Scientist: The target is Clostridium 50S ribosomal protein L25, or general stress protein Ctc, possibly just one domain: MKIPIKFSGQENLESKRLVLETHITSIELQGDVEKIPESIDIDVSNMNFDNRILLKDISIPKYISVLSDPKALVAIITN

The starting antibody Fv, numbered sequentially along each chain, is: VH: QVQLVQSGPEVKKPGTSMKISCKASGFTSPLYIIQWVRQARGQRLEWIGWISGFNGDTNYAQKFQERVTITRDMSTSTAYMELSSLRSEDTAVYYCAARELVGKLPEYWGQGTLVTVSS VL: DIQMTQSPSSLSASVGDRVTITCRASQSISKSLNWYQQKPGRAPKLLIYAASTLQSGVPSRFSGSGSGTDFTLTISSLQPEDFATYYCQQYFSDPWTFGQGTKLEIK

Where does it sit?

Colleague: Heavy CDR3 runs along the target strand at Asp41 to Asp43. The other heavy loops reach the target's Asn46, Asn51 and Asp57, while the light chain meets its helix at Glu11, Asn12 and Ser15. All structures and outcomes here are computed predictions, not measurements. Binder residues are labelled heavy or light; the rest are the target's.

Scientist: The first trial makes heavy T28P, G103W and P106K. Heavy Thr28 hydrogen-bonds to Ser59, heavy Gly103 pairs backbones with Asp41, and heavy Pro106 has no steady contact. Do these changes weaken the interaction?

Colleague: No, the predicted interaction tightens, and this becomes the baseline. Heavy Trp103 keeps the backbone bond and lies against Pro37, Ile40, Ile58, Ile60 and Pro61, while heavy Arg99 gains a salt bridge to Asp43. Covering that hydrophobic patch probably helps, though this trial cannot apportion the credit.

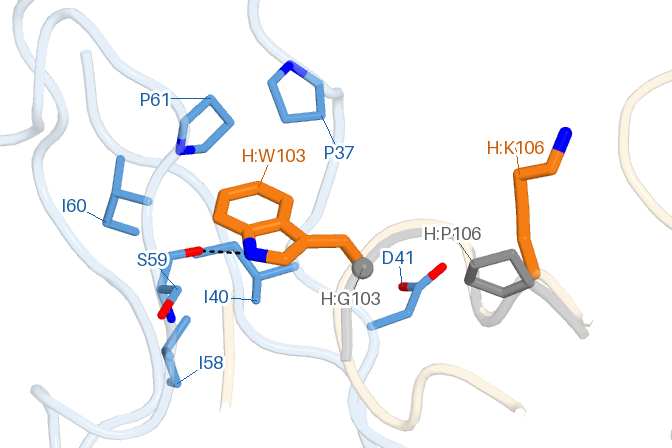
Heavy G103W and P106K with target Pro37, Ile40 and Ile60; old side chains are gray, new ones orange and target residues blue. In every panel, a dashed line is a polar contact in that particular model; the text follows the consensus of the predictions, so the two can differ.

Scientist: Do heavy F54V, L101E and W103K disrupt association? Besides the tryptophan, they replace heavy Phe54, against Met47, Arg52 and Asp57, and heavy Leu101, which rests on Asp43 and pairs with its backbone.

Colleague: Yes, predicted association is badly disrupted, with no reliable pose. A carboxylate beside Asp43 and a charge in the hydrophobic patch are both plausible causes.

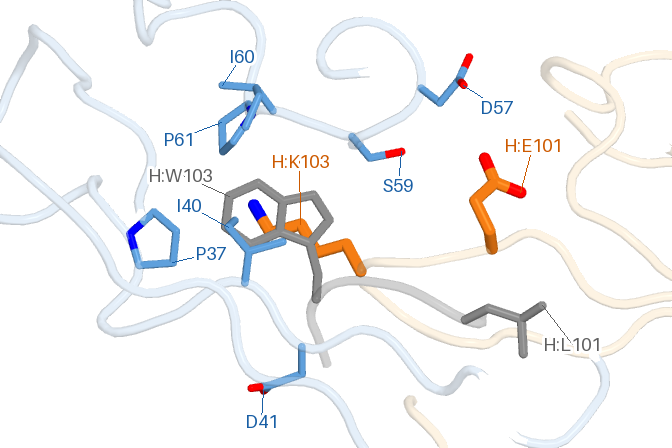
Heavy W103K and L101E with target Ile40, Asp41 and Ile60.

Scientist: Take heavy W103L with light S30K, S32N and W96T. Those light residues touch Glu11, hydrogen-bond to Asn12 and graze Asn46, respectively. Stronger or weaker?

Colleague: Predicted to be much weaker. Heavy Leu103 keeps only the backbone bond, and the new light residues make glancing contact at most. Both chains seem to lose grip.

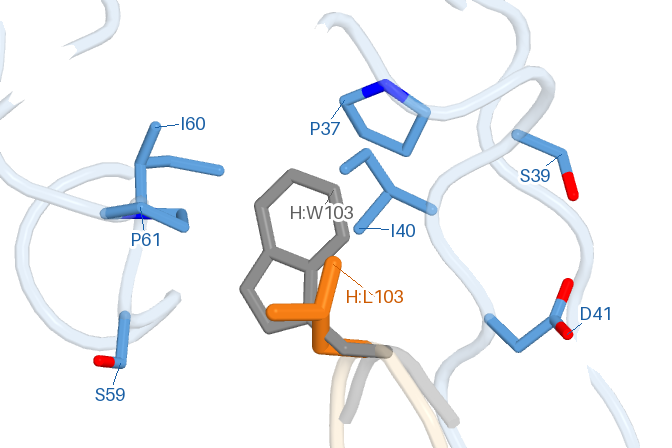
Heavy W103L with target Pro37, Ile40 and Ile60.

Scientist: Does heavy W103M alone, replacing the ring on that patch, help or hurt?

Colleague: It hurts predicted binding. Methionine holds the backbone bond but packs only against Pro37, suggesting that a slender chain cannot replace a broad ring.

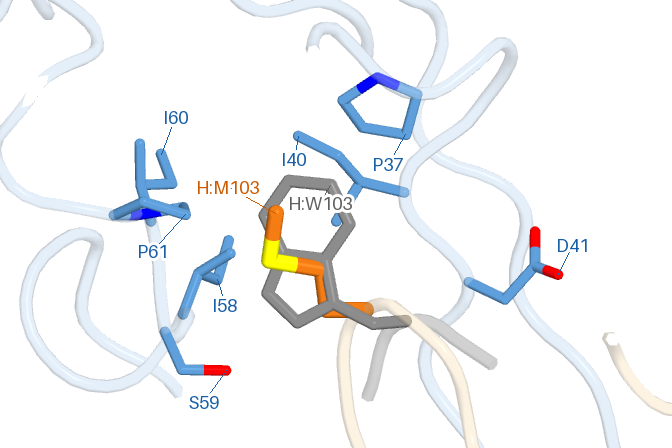
Heavy W103M with target Pro37, Ile40 and Ile58.

Scientist: Does heavy L101F, at the leucine paired with Asp43, cost us anything?

Colleague: Yes, much predicted binding is lost. Phenylalanine touches Asp43 and Ile53, but the backbone bond disappears. Its bulk may push the loop off the strand.

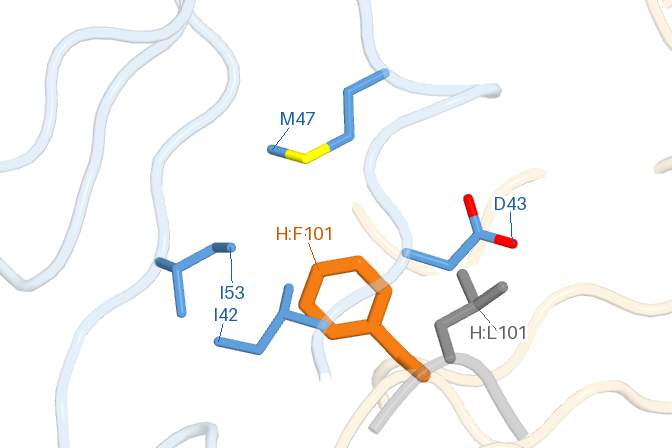
Heavy L101F with target Asp43 and Ile53.

Scientist: Tell me if heavy P30T, L101R and L105D compromise binding. The original residues lie against Asp57, Asp43 and Asp41, respectively.

Colleague: Yes, severely: the prediction finds no dependable pose. Heavy Asp105 may repel Asp41, and arginine may be too long for heavy position 101, but neither is isolated.

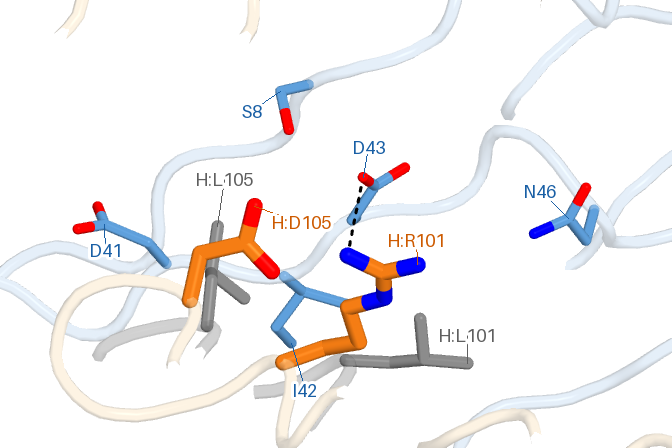
Heavy L101R and L105D with target Asp41 and Asp43.

Scientist: Does heavy L101Q alone, facing Asp43, weaken the interaction?

Colleague: Yes, the modelled interaction weakens. The backbone bond survives, but side-chain packing on Asp43 goes. Leucine's compact, nonpolar shape seems to fit better.

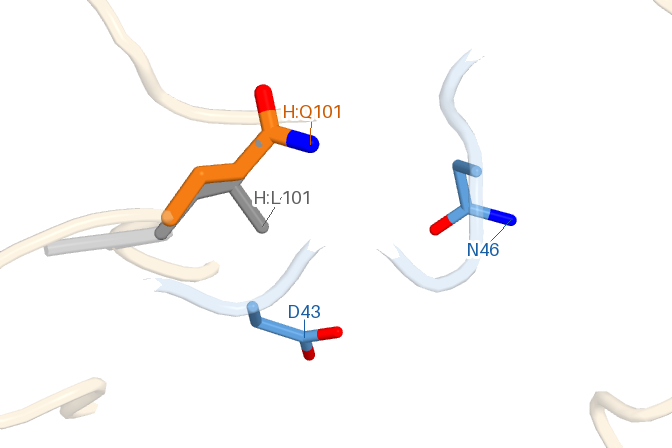
Heavy L101Q with target Asp43 and Asn46.

Scientist: Heavy R99E replaces the arginine salt-bridged to Asp43. Is association disrupted?

Colleague: Yes, predicted association suffers greatly, and no convincing pose remains. Reversing the charge probably turns attraction into repulsion.

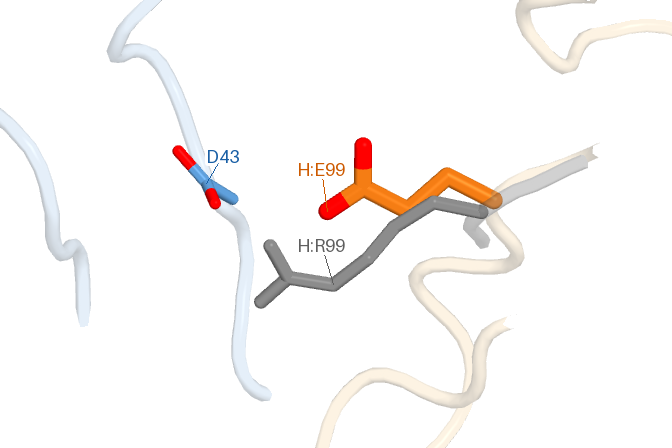
Heavy R99E, laid onto the baseline pose, with target Asp43.

Scientist: Heavy W103G returns the tryptophan on the hydrophobic patch to glycine. Does that strengthen or weaken binding?

Colleague: It is predicted to weaken it greatly. The Asp41 backbone bond stays, but the patch is uncovered and heavy Arg99 loses its salt bridge. This isolates the tryptophan as a major contributor, perhaps also steadying the loop.

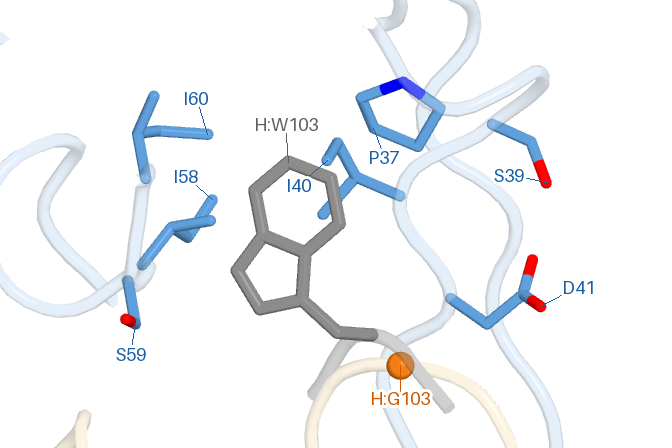
Heavy W103G with target Pro37, Ile40 and Ile60.

Scientist: Consider heavy F54N, D57N, W103Y and L105P. The old residues meet the Met47 region, Asn51 faintly, the hydrophobic patch and Asp41, respectively. Help or hurt?

Colleague: They hurt badly in the prediction, leaving no trustworthy pose. Tyrosine may cover less of the patch and proline may distort the loop, but the effects are inseparable.

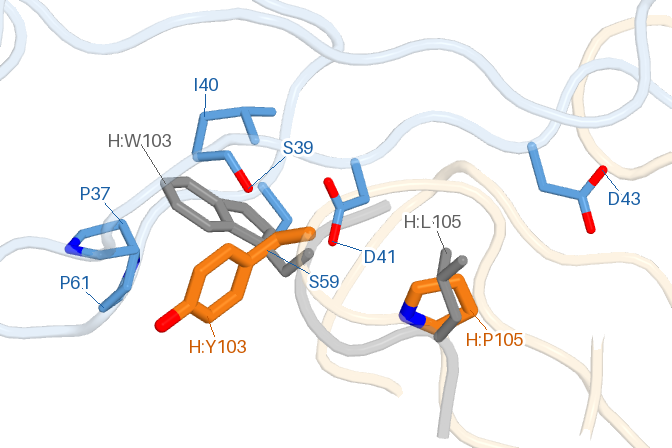
Heavy W103Y and L105P with target Pro37, Ile40 and Asp41.

Scientist: Is there a cost to heavy L101N and L105V with light S30V and Y91K? The leucines meet Asp43 and Asp41, the serine touches Glu11, and the tyrosine's backbone bonds to Asn12.

Colleague: Yes, a large predicted loss, without a settled pose. Disturbing the strand and helix contacts together may be too much.

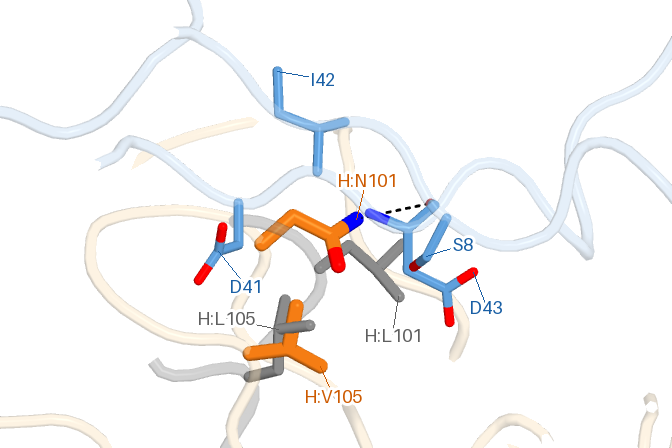
Heavy L101N and L105V with target Asp41 and Asp43.

Scientist: Heavy Leu31 rests against Asp57. Tell me if heavy L31I compromises binding.

Colleague: Yes, predicted binding falls sharply. Isoleucine makes no steady contact. Heavy Tyr32 gains contacts, but heavy Pro28 and Ser29 lose their bonds to Ser59 and Asp57. Branching nearer the backbone may reposition the loop.

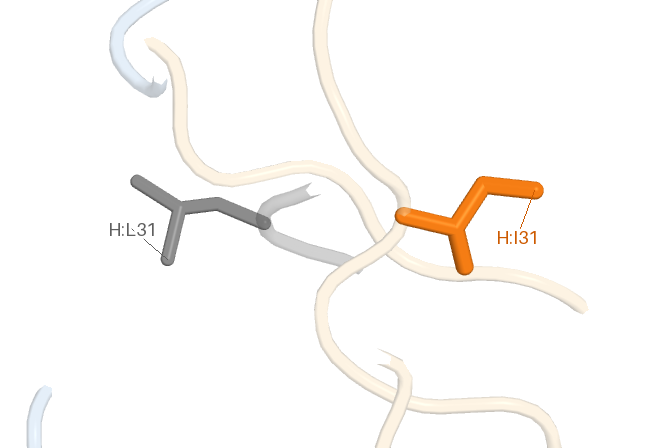
Heavy L31I, with the old binder laid onto the new pose and no target residue close enough to draw.

Scientist: Do heavy L31F, V102N and L105I weaken the interaction? The old side chains touch Asp57, Ile42 and Asp41, respectively.

Colleague: Yes, the predicted weakening is large. Yet heavy Phe31 adds Ile42 and Ile53, and heavy Asn102 hydrogen-bonds to Ser59. Heavy Ile105 only skims the target and some neighbouring contacts go, but the contacts don't readily explain so large a drop.

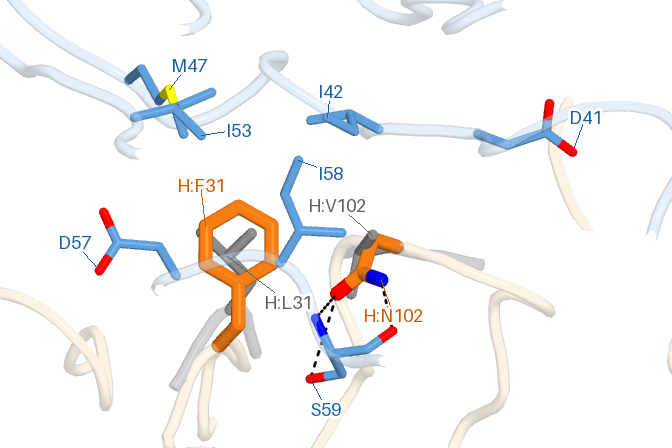
Heavy V102N and L31F with target Ile42, Ile53 and Ser59.

Scientist: Do heavy Y32F, G53L and F54S with light Y91F disrupt association? The first two positions lack steady contacts, heavy Phe54 touches Met47, Arg52 and Asp57, and light Tyr91 bonds to Asn12 through its backbone.

Colleague: No, predicted association improves, and all four enter the baseline. Light Phe91 keeps that bond and adds packing against Ser45, while the three heavy residues have no steady contact. The gain is hard to explain from contacts, but heavy Phe54 appears dispensable in this setting.

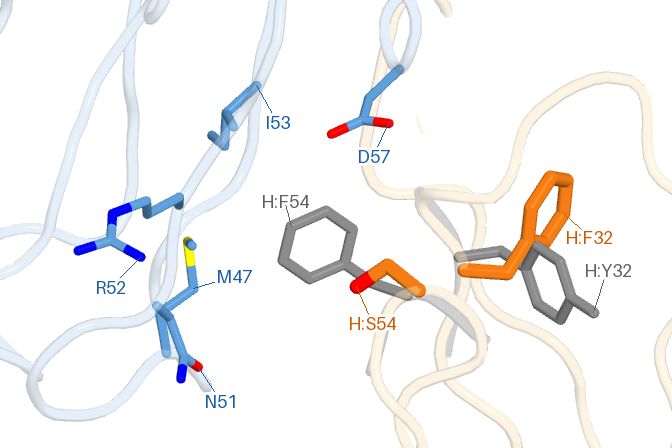
Heavy F54S and Y32F with target Met47, Arg52 and Asp57.

Scientist: Light Phe92 sits against Asn12 and Ser15. Does light F92L strengthen or weaken binding?

Colleague: Neither; predicted binding stays about the same, and the baseline keeps phenylalanine. Leucine touches the same residues, so an aromatic ring seems unnecessary there.

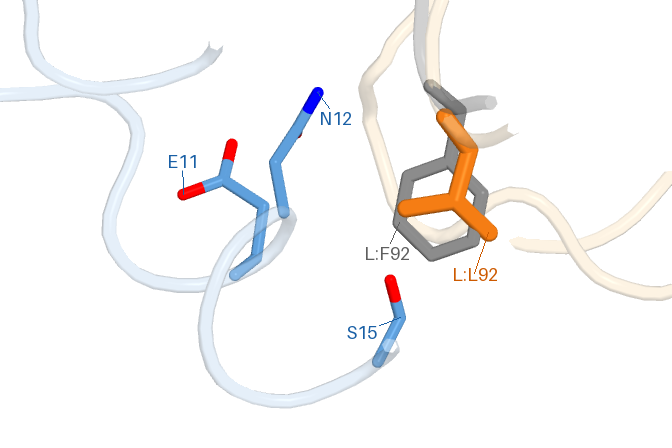
Light F92L with target Glu11, Asn12 and Ser15.

Scientist: Do heavy L31T and L101D with light Y49F help or hurt? Heavy Leu31 meets Asp57 and Ile58, heavy Leu101 pairs with Asp43, and light Tyr49 hydrogen-bonds to Asp43.

Colleague: They hurt predicted binding severely, and the pose becomes uncertain. Asp43 would lose a hydroxyl partner and gain an acidic neighbour, though heavy Thr31 may share the blame.

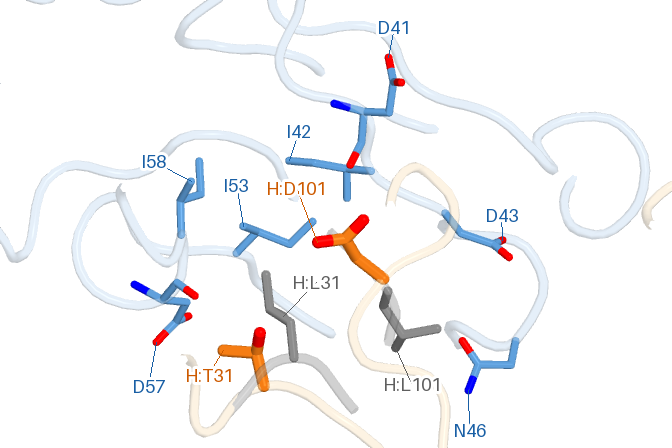
Heavy L101D and L31T, laid onto the baseline pose, with target Asp43, Asp57 and Ile58.

Scientist: Light Pro95 has no steady target contact. Does light P95L cost us anything?

Colleague: No, it gains predicted binding and joins the baseline. Leucine has no steady contact either, but the backbones of light Phe91 and Ser93 now bond to Asn46, although heavy Leu101 and Leu105 lose some packing. Removing proline's constraint may let the light loop settle against the target.

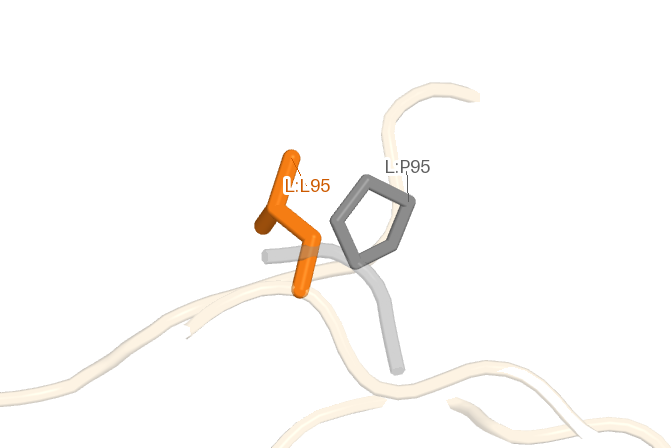
Light P95L, with no target residue close enough to draw.

Scientist: Tell me if heavy N55W, L101S and V102I with light F92K compromise binding. The old residues brush Asn51, pair with Asp43, touch Ile42 and cover Glu11, Asn12 and Ser15, respectively.

Colleague: Yes, predicted binding is badly compromised, with no credible pose. Losing heavy Leu101 is a suspect, given its other replacements, but any of the four could contribute.

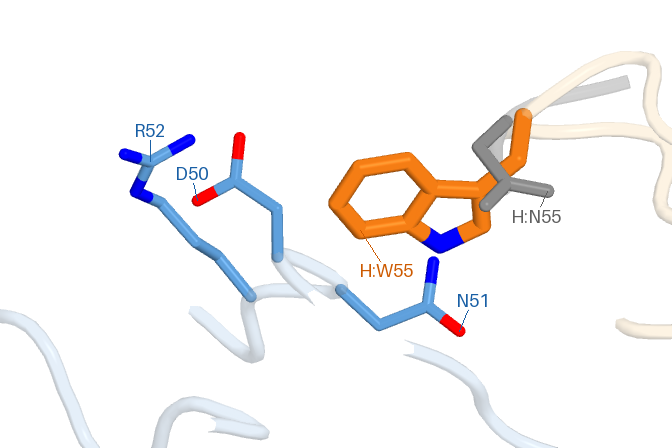
Heavy N55W, laid onto the baseline pose, with target Asp50, Asn51 and Arg52.

Scientist: Which design comes out best?

Colleague: The one carrying heavy T28P, Y32F, G53L, F54S, G103W and P106K with light Y91F and P95L. It is predicted to bind far better than the start, with a confidently modelled interface: VH: QVQLVQSGPEVKKPGTSMKISCKASGFPSPLFIIQWVRQARGQRLEWIGWISLSNGDTNYAQKFQERVTITRDMSTSTAYMELSSLRSEDTAVYYCAARELVWKLKEYWGQGTLVTVSS VL: DIQMTQSPSSLSASVGDRVTITCRASQSISKSLNWYQQKPGRAPKLLIYAASTLQSGVPSRFSGSGSGTDFTLTISSLQPEDFATYYCQQFFSDLWTFGQGTKLEIK

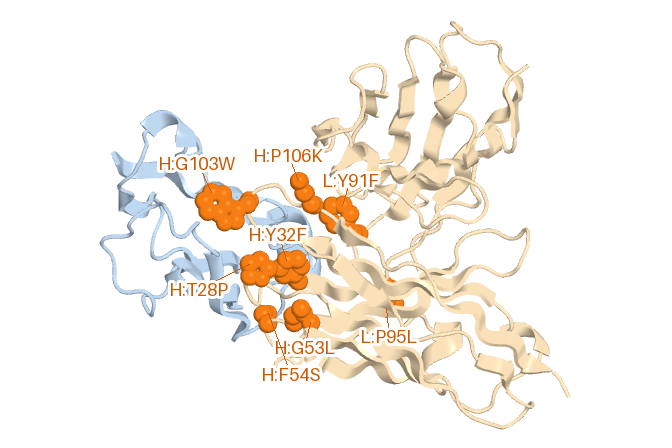
The final complex, with the target pale blue, the binder pale orange and side chains differing from the start as orange spheres.

Scientist: What does this target want from a binder?

Colleague: The predictions favor heavy CDR3 pairing backbones with Asp41 and Asp43, with tryptophan at heavy 103 covering Pro37, Ile40, Ile58 and Ile60. They favor leucine at heavy 101 and heavy 31, and retain heavy Val102 against Ile42 and light Tyr49 bonded to Asp43.

The light chain supplies hydrogen bonds to Asn12 and Asn46, and a salt bridge from light Asp94 to Lys16. Phenylalanine or leucine suits light 92, and leucine is preferred to proline at light 95.

The predictions argue against shrinking heavy Trp103, putting bulky or polar residues at heavy 101, swapping heavy Leu31 for isoleucine, and placing acids near the target's acidic strand, most clearly at heavy 99.